Student: What is the starting design, and how does it sit on its target?

Tutor: It is a 94-residue minibinder against the molybdopterin synthase sulfur carrier subunit from Candidatus Bipolaricaulota. All structures and outcomes here are computed, with no experimental check.

Student: These are the sequences.

Target: MKISVKLFGEFRAVVGADRLDLDLPEGTTCGEALRILAEREPVLGPLLFKEGRLREHLHVFVNGRNVAHLRGEATRLASGDAMTFFPPISGG

Starting binder: DREKVLQEVKQRLLENGVDEENIFARLMPPLPGEDYYKFLIYVDAKDKNGKPVSVGVLIKVKVDEDISADEVWKVVKEKAKEKGIDLSKPPPNQ

Here is the predicted structure of the unmutated complex.
């Protein structure tokens, strides 16, 4: 299955692209997709993971919904899904 | 009405020349244990010198309170100004 990844901010800068397509096994979860992405784009690894775990306070969205309101890293993806993520954001 | 506030703010970004592909704007309901909802607004833009900059805003509002589009926009404009982006164009006729 194929999903799209939209990149913003520093993630866009280090990758050099606005978006990426990932071709994933059927039934891949959000957390698994992020690990596959980090393998494909190693510069993202340190920005997404610390000590083998997804960084705390990373905002991850699937189809415009924060995965914290779904099943977190266990949220299953489907073909055509759009994923994006942001570092912690200081408010106003 | 809260979603309308978000959409008005998004519209003002578009009218200030920020391309839709560079805007991420979402209304986030409270997580368990939280007593506030959140506006998340993230923009990739360029400063006056053409340098890429990012503006990120997270606004927490108590669930029994409201915030106007003008109030959210003021926060967005102030954060953008700190990054060298001028978002002073007036809003569209709605």
């Amino acid at each position: 299955m194929k999903i799209s990844v939209k990149l913003f901010g520093e993630f866009r800068a280090v990758v050099g692209a606005d978006r990426l397509d990932l071709d994933l096994p059927e039934g891949t979860t959000c957390g698994e997709a992020l690990r596959i992405l980090a393998e494909r784009e190693p510069v993202l690894g340190p920005l997404l993971f610390k000590e083998g775990r997804l960084r705390e306070h990373l905002h991850v969205f699937v189809n415009g919904r924060n995965v914290a309101h779904l099943r977190g890293e266990a949220t299953r993806l489907a073909s055509g899904d759009a994923m994006t993520f942001f570092p912690p954001i200081s408010g106003g | 009405d809260r979603e309308k506030v978000l959409q008005e703010v998004k519209q003002r970004l578009l009218e200030n020349g920020v391309d839709e592909e560079n805007i991420f704007a979402r209304l986030m309901p409270p997580l368990p244990g939280e007593d506030y909802y959140k506006f998340l607004i993230y923009v990739d833009a360029k400063d006056k010198n053409g340098k890429p900059v990012s503006v990120g805003v997270l606004i927490k509002v108590k669930v029994d309170e409201d915030i106007s589009a003008d109030e959210v926009w003021k926060v967005v404009k102030e954060k953008a100004k700190e990054k060298g982006i001028d978002l002073s164009k007036p809003p569209p006729n709605q």

Tutor: The binder lays its strands across the target's Phe8, Phe61, Phe86 and Ile89. Polar binder residues meet the target's Lys6 and Arg12, and a binder loop rests against Ala68 and His69 in a target helix. Each candidate carries substitutions in the binder and is compared with the reference, the best design so far.

Student: What happens with proline 29 to aspartate plus aspartate 44 to leucine? Pro29, in a loop, touches the target's His69 and hydrogen-bonds to it through the backbone. Asp44, on the second strand, contacts target Phe8, hydrogen-bonds to Gly9's backbone and forms a salt bridge with Arg12.

Tutor: Computed binding drops sharply, and no reliable pose emerges. Leucine cannot supply those polar bonds, and losing proline may loosen the loop, so either could be responsible.

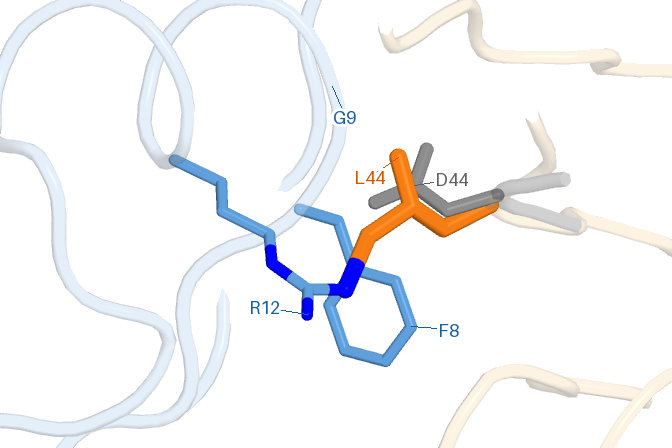
Aspartate 44 to leucine near target Phe8, Gly9 and Arg12, with the old side chain gray, the new one orange and target residues blue. Only one of the repeated predictions is pictured each time, with dashes for its possible hydrogen bonds; some don't hold up in repeat predictions, and the text doesn't count them.

Student: How about asparagine 22 to aspartate with methionine 28 to glutamate? Asn22, in a loop, hydrogen-bonds to target Arg12, and Met28, on the first strand, lies against Phe61.

Tutor: The modelled interaction is essentially unchanged. Asp22 makes a salt bridge with Arg12, while Glu28 keeps the Phe61 contact and hydrogen-bonds to target Asn66. The cost of shedding water from charged groups may offset these bonds.

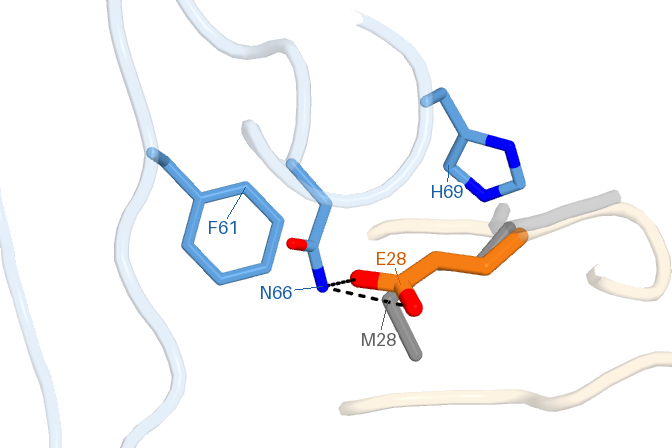
Methionine 28 to glutamate beside target Phe61, Asn66 and His69.

Student: And phenylalanine 24 to tryptophan with leucine 58 to arginine? Phe24, on the first strand, nestles among target Phe8, Phe61, Thr84 and Phe86. Leu58, on the third, touches Ile89.

Tutor: The modelled interaction gets much weaker, leaving no dependable pose. Tryptophan may be too bulky, or arginine may sit poorly against a nonpolar neighbor.

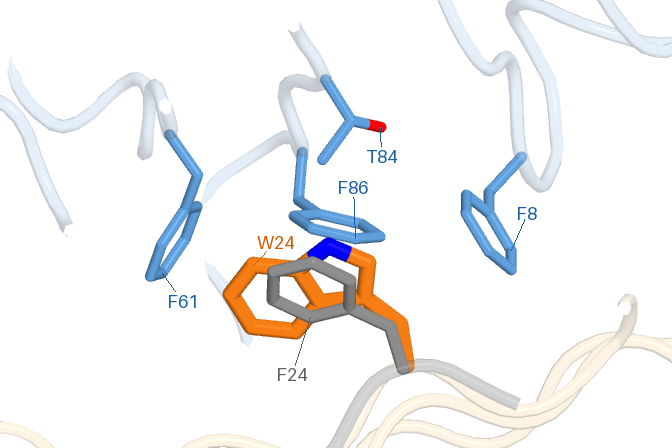
Phenylalanine 24 to tryptophan, overlaid on the reference pose, with target Phe8, Phe61, Thr84 and Phe86.

Student: What about aspartate 44 to tyrosine alone, at the contact with target Phe8, Gly9 and Arg12?

Tutor: Computed binding goes far down, and the binder has no clear placement. This time position 44 alone is responsible. A large, neutral ring probably cannot replace a compact carboxylate that pairs with both arginine and backbone.

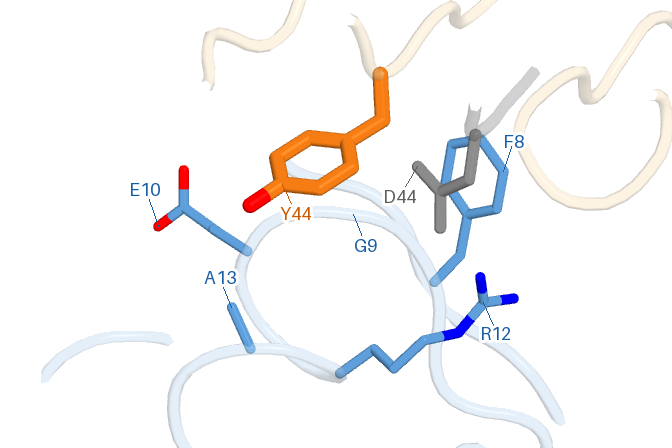
Aspartate 44 to tyrosine among target Phe8, Gly9, Glu10, Arg12 and Ala13.

Student: Take glutamate 21 to aspartate. This loop residue makes a backbone hydrogen bond with target Lys6.

Tutor: Predicted binding holds level. The bond persists, presumably because it doesn't depend on side-chain length. Elsewhere, the binder's Leu40 picks up a contact with target His59.

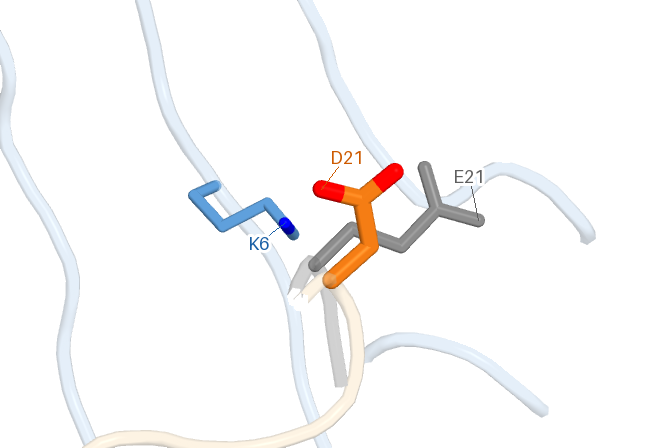
Glutamate 21 to aspartate next to target Lys6.

Student: What of tyrosine 42 to phenylalanine with serine 54 to asparagine? Tyr42, on the second strand, covers target Phe8, Gly9, Phe86 and Ile89. Ser54, on the third, only grazes Gly9.

Tutor: There is no real change in computed binding. Phe42 keeps the same partners, and Asn54 settles against Gly9. The ring at 42 seems to matter more than its hydroxyl.

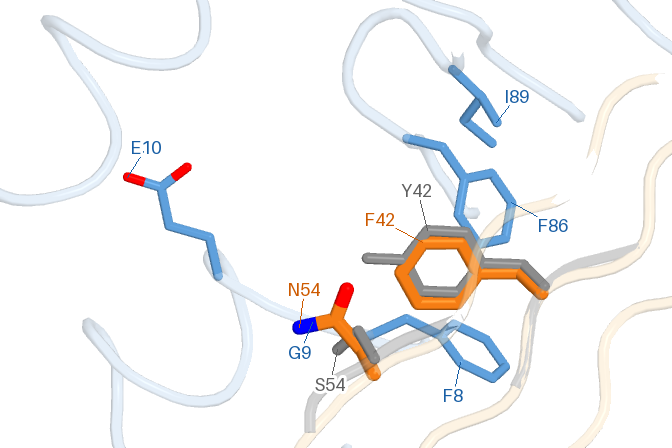
Tyrosine 42 to phenylalanine and serine 54 to asparagine, with target Phe8, Gly9, Glu10, Phe86 and Ile89.

Student: Suppose we pair phenylalanine 24 to asparagine, amid the target's phenylalanines, with leucine 58 to tyrosine, beside its Ile89?

Tutor: The modelled interaction weakens greatly, with no trustworthy pose. Asparagine would leave the aromatic patch poorly covered, and tyrosine might crowd Ile89. Both candidates altering these positions change them together, so their effects can't be separated.

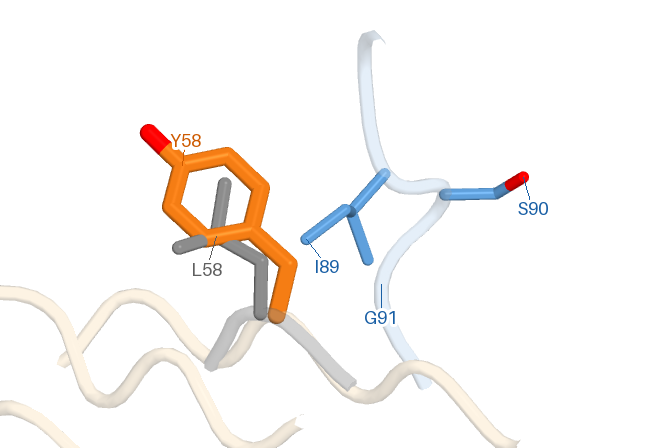
Leucine 58 to tyrosine, overlaid on the reference pose, near target Ile89, Ser90 and Gly91.

Student: Now consider glutamate 21 to tyrosine with isoleucine 23 to valine. Glu21 has its backbone bond to target Lys6, and Ile23, on the first strand, just brushes Phe8.

Tutor: The modelled interaction gets stronger, and this becomes the reference. Tyr21 keeps the backbone bond, lies against target Lys6 and Asp18, and hydrogen-bonds to Asp18. Val23 stays marginal, while binder Leu40 gains contact with target His59. Tyrosine is the likelier contributor, since its ring can cover lysine's hydrocarbon stem while its hydroxyl meets the carboxylate.

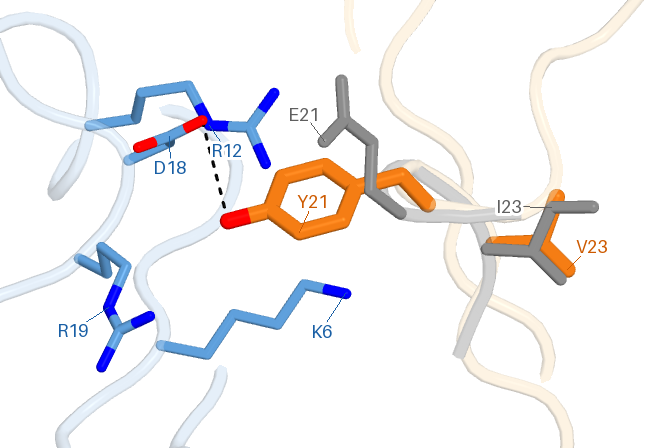
Glutamate 21 to tyrosine and isoleucine 23 to valine, with target Lys6, Arg12, Asp18 and Arg19.

Student: How does proline 29 to asparagine fare with leucine 40 to glutamine? Pro29 rests on target His69, and Leu40, on the second strand, touches His59, Phe61 and Ile89.

Tutor: Computed binding falls steeply, and the pose becomes uncertain. Glutamine puts a polar amide into a largely nonpolar site, though losing proline could also explain it.

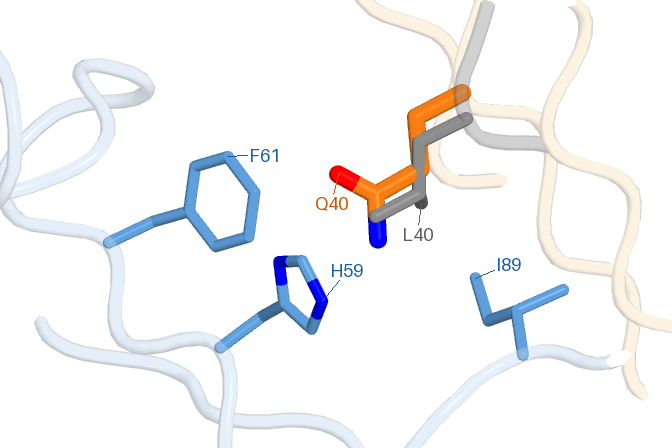
Leucine 40 to glutamine near target His59, Phe61 and Ile89.

Student: And at those same contacts, proline 29 to asparagine with leucine 40 to serine?

Tutor: Again the modelled interaction is far weaker, without a credible pose. Serine could leave a gap over target Phe61 and Ile89, but both candidates share Asn29, so position 40 isn't isolated.

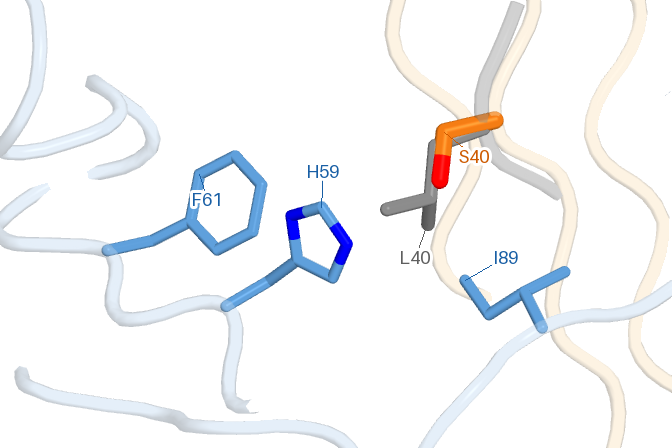
Leucine 40 to serine near target His59, Phe61 and Ile89.

Student: What about tyrosine 21 to glutamate with glycine 56 to proline? Tyr21 contacts target Lys6 and Asp18, and Gly56, on the third strand, hardly reaches Ile89.

Tutor: Computed binding goes down. Pro56 now touches Ile89, but Glu21 retains only the backbone bond to Lys6. Losing the ring is a plausible cause, and proline may also strain the strand.

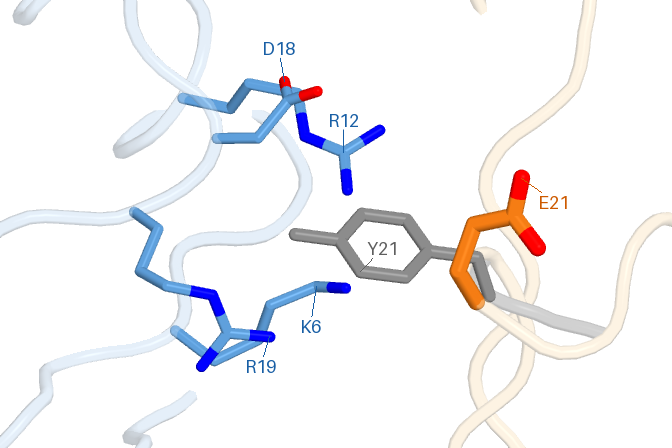
Tyrosine 21 to glutamate, with target Lys6, Arg12, Asp18 and Arg19.

Student: And tyrosine 21 to aspartate by itself, at that site by target Lys6 and Asp18?

Tutor: The modelled interaction gets weaker. Asp21 keeps just the backbone bond, and binder Tyr42 loses a contact it has with target Pro87 in the reference. This supports a role for the tyrosine side chain; an acid covers less surface and may be repelled by Asp18.

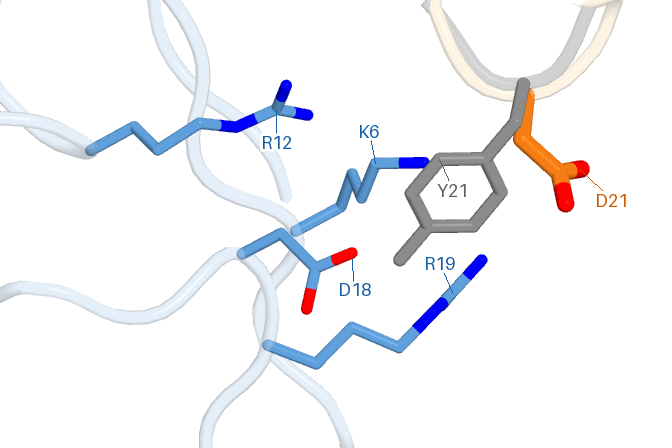
Tyrosine 21 to aspartate, with target Lys6, Arg12, Asp18 and Arg19.

Student: What comes of proline 29 to glutamate with proline 30 to valine? Pro29 lies on target His69, which Pro30 only skims.

Tutor: Predicted binding is much lower, and no convincing pose remains. Prolines restrict the backbone and may hold this loop in shape for His69. Every candidate replacing Pro29 fares poorly, though always with another substitution alongside.

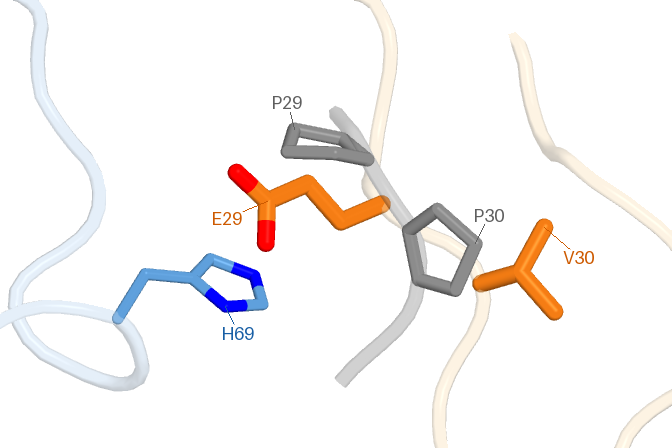
Proline 29 to glutamate and proline 30 to valine beside target His69.

Student: Consider tyrosine 21 to tryptophan with methionine 28 to phenylalanine. Tyr21 meets target Lys6 and Asp18, while Met28 now touches Phe61 and Asn66.

Tutor: A large loss in computed binding follows, with the binder's placement unresolved. Tryptophan may not fit where tyrosine does, or a rigid ring at 28 may clash where methionine can bend.

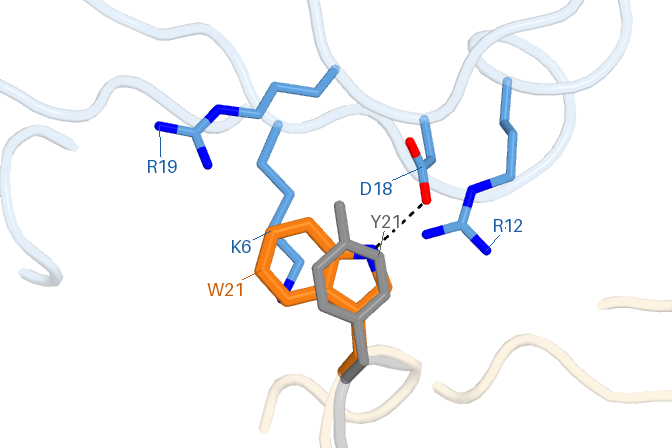
Tyrosine 21 to tryptophan, with target Lys6, Arg12, Asp18 and Arg19.

Student: What does leucine 40 to phenylalanine do, where leucine touches target His59, Phe61 and Ile89?

Tutor: The modelled interaction gets much stronger, making this the new reference. Phe40 keeps those partners and also reaches target Phe86. The larger, flat side chain probably fills space that leucine leaves open among the target's rings.

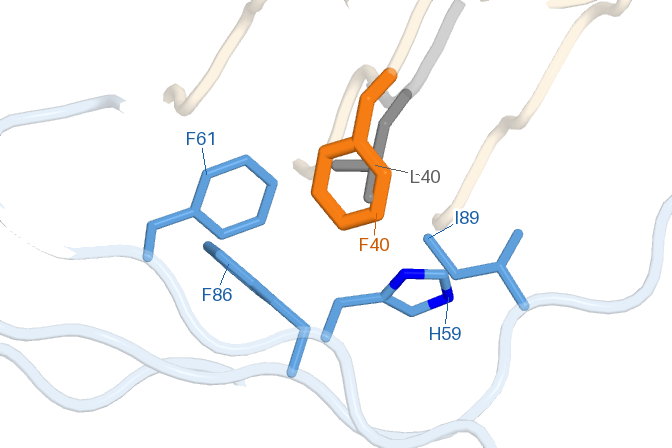
Leucine 40 to phenylalanine among target His59, Phe61, Phe86 and Ile89.

Student: And valine 23 to isoleucine, restoring the original residue at the faint contact with target Phe8?

Tutor: Computed binding stays about the same, and Ile23 is just as peripheral. That points to Tyr21 as the source of the earlier paired gain. The reference keeps Val23.

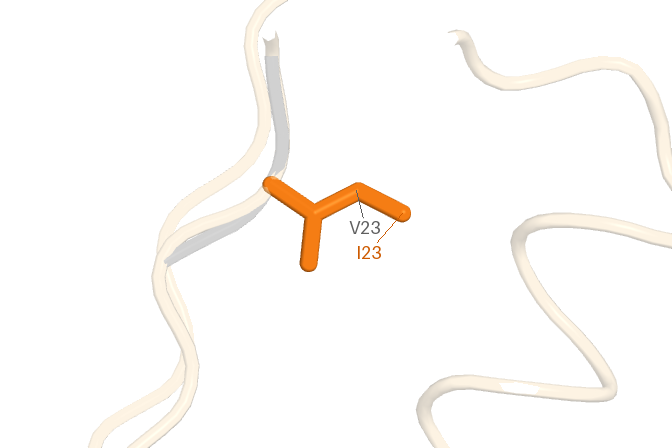
Valine 23 to isoleucine, with no target residue close enough to draw.

Student: How about aspartate 44 to valine with lysine 79 to asparagine? Asp44 bonds to target Gly9 and Arg12. Lys79, in the second helix, lightly brushes the target's tail of Ser90, Gly91 and Gly92.

Tutor: Here computed binding goes down. Val44 only grazes Phe8 and Gly9, and Asn79 has no lasting target contact. The missing salt bridge and hydrogen bond are the likelier cause. A pose survives, unlike with leucine or tyrosine at 44, perhaps because valine is smaller or this reference is better anchored.

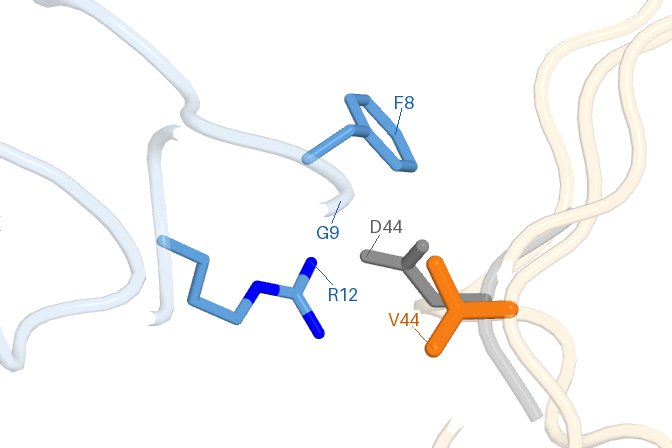
Aspartate 44 to valine near target Phe8, Gly9 and Arg12.

Student: What about methionine 28 to glutamine? In this reference, Met28 touches target Phe61, Asn66 and His69.

Tutor: The modelled interaction is comparable. Gln28 stays on Phe61 and trades the other packing for a hydrogen bond to Asn66. As with glutamate, a long, flexible side chain seems sufficient.

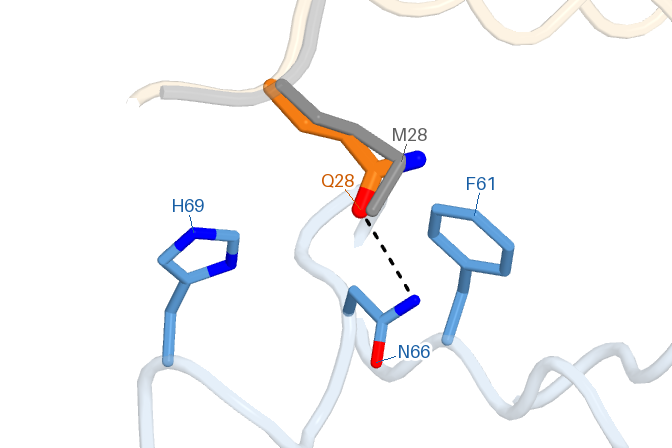
Methionine 28 to glutamine beside target Phe61, Asn66 and His69.

Student: And asparagine 22 to histidine, at the hydrogen bond to target Arg12?

Tutor: Computed binding shows no clear shift. His22 keeps that bond and lies against target Arg12 and Asp18, but binder Tyr21 loses its hydrogen bond to Asp18. Gain and loss may cancel.

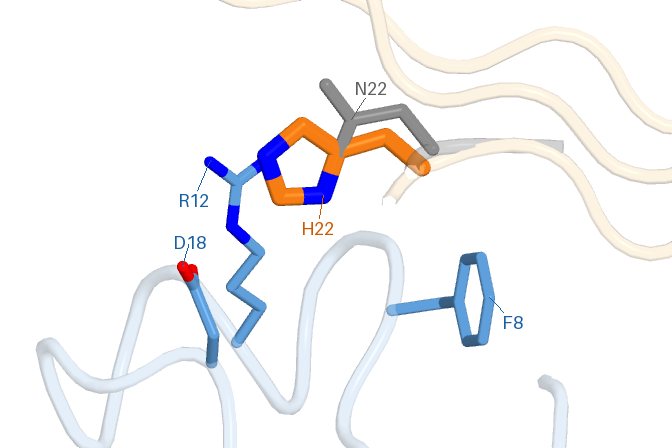
Asparagine 22 to histidine, with target Phe8, Arg12 and Asp18.

Student: Which design comes out best overall?

Tutor: The one carrying glutamate 21 to tyrosine, isoleucine 23 to valine and leucine 40 to phenylalanine. Its predicted binding is far stronger than the start's, and its interface is modelled with confidence.

Final binder: DREKVLQEVKQRLLENGVDEYNVFARLMPPLPGEDYYKFFIYVDAKDKNGKPVSVGVLIKVKVDEDISADEVWKVVKEKAKEKGIDLSKPPPNQ

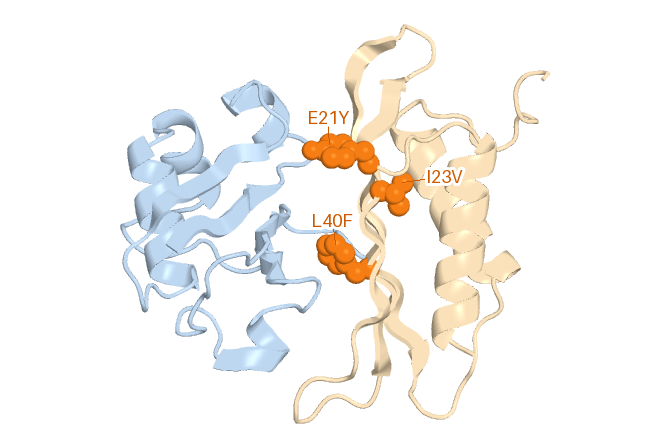
The whole final complex, with the target pale blue, the binder pale orange and side chains that differ from the start as orange spheres.

Student: So what does this target want from a binder?

Tutor: The predictions favor aromatic rings over the target's Phe8, Phe61, Phe86 and Ile89: binder Phe40, Phe24, and tyrosine or phenylalanine at 42. Around that core, they favor Asp44 facing target Gly9 and Arg12, and Tyr21 against Lys6 and Asp18. Binder position 22 accepts several polar partners for Arg12, and 28 accepts long, flexible side chains, but extra polar bonds there bring no clear predicted gain.

The predictions argue against neutral, bulky or nonpolar replacements for Asp44, and against acids in place of Tyr21. On evidence from paired substitutions only, they also favor keeping Phe24, Pro29 and Leu58, and avoiding polar residues at 40 and larger rings at 21 and 28.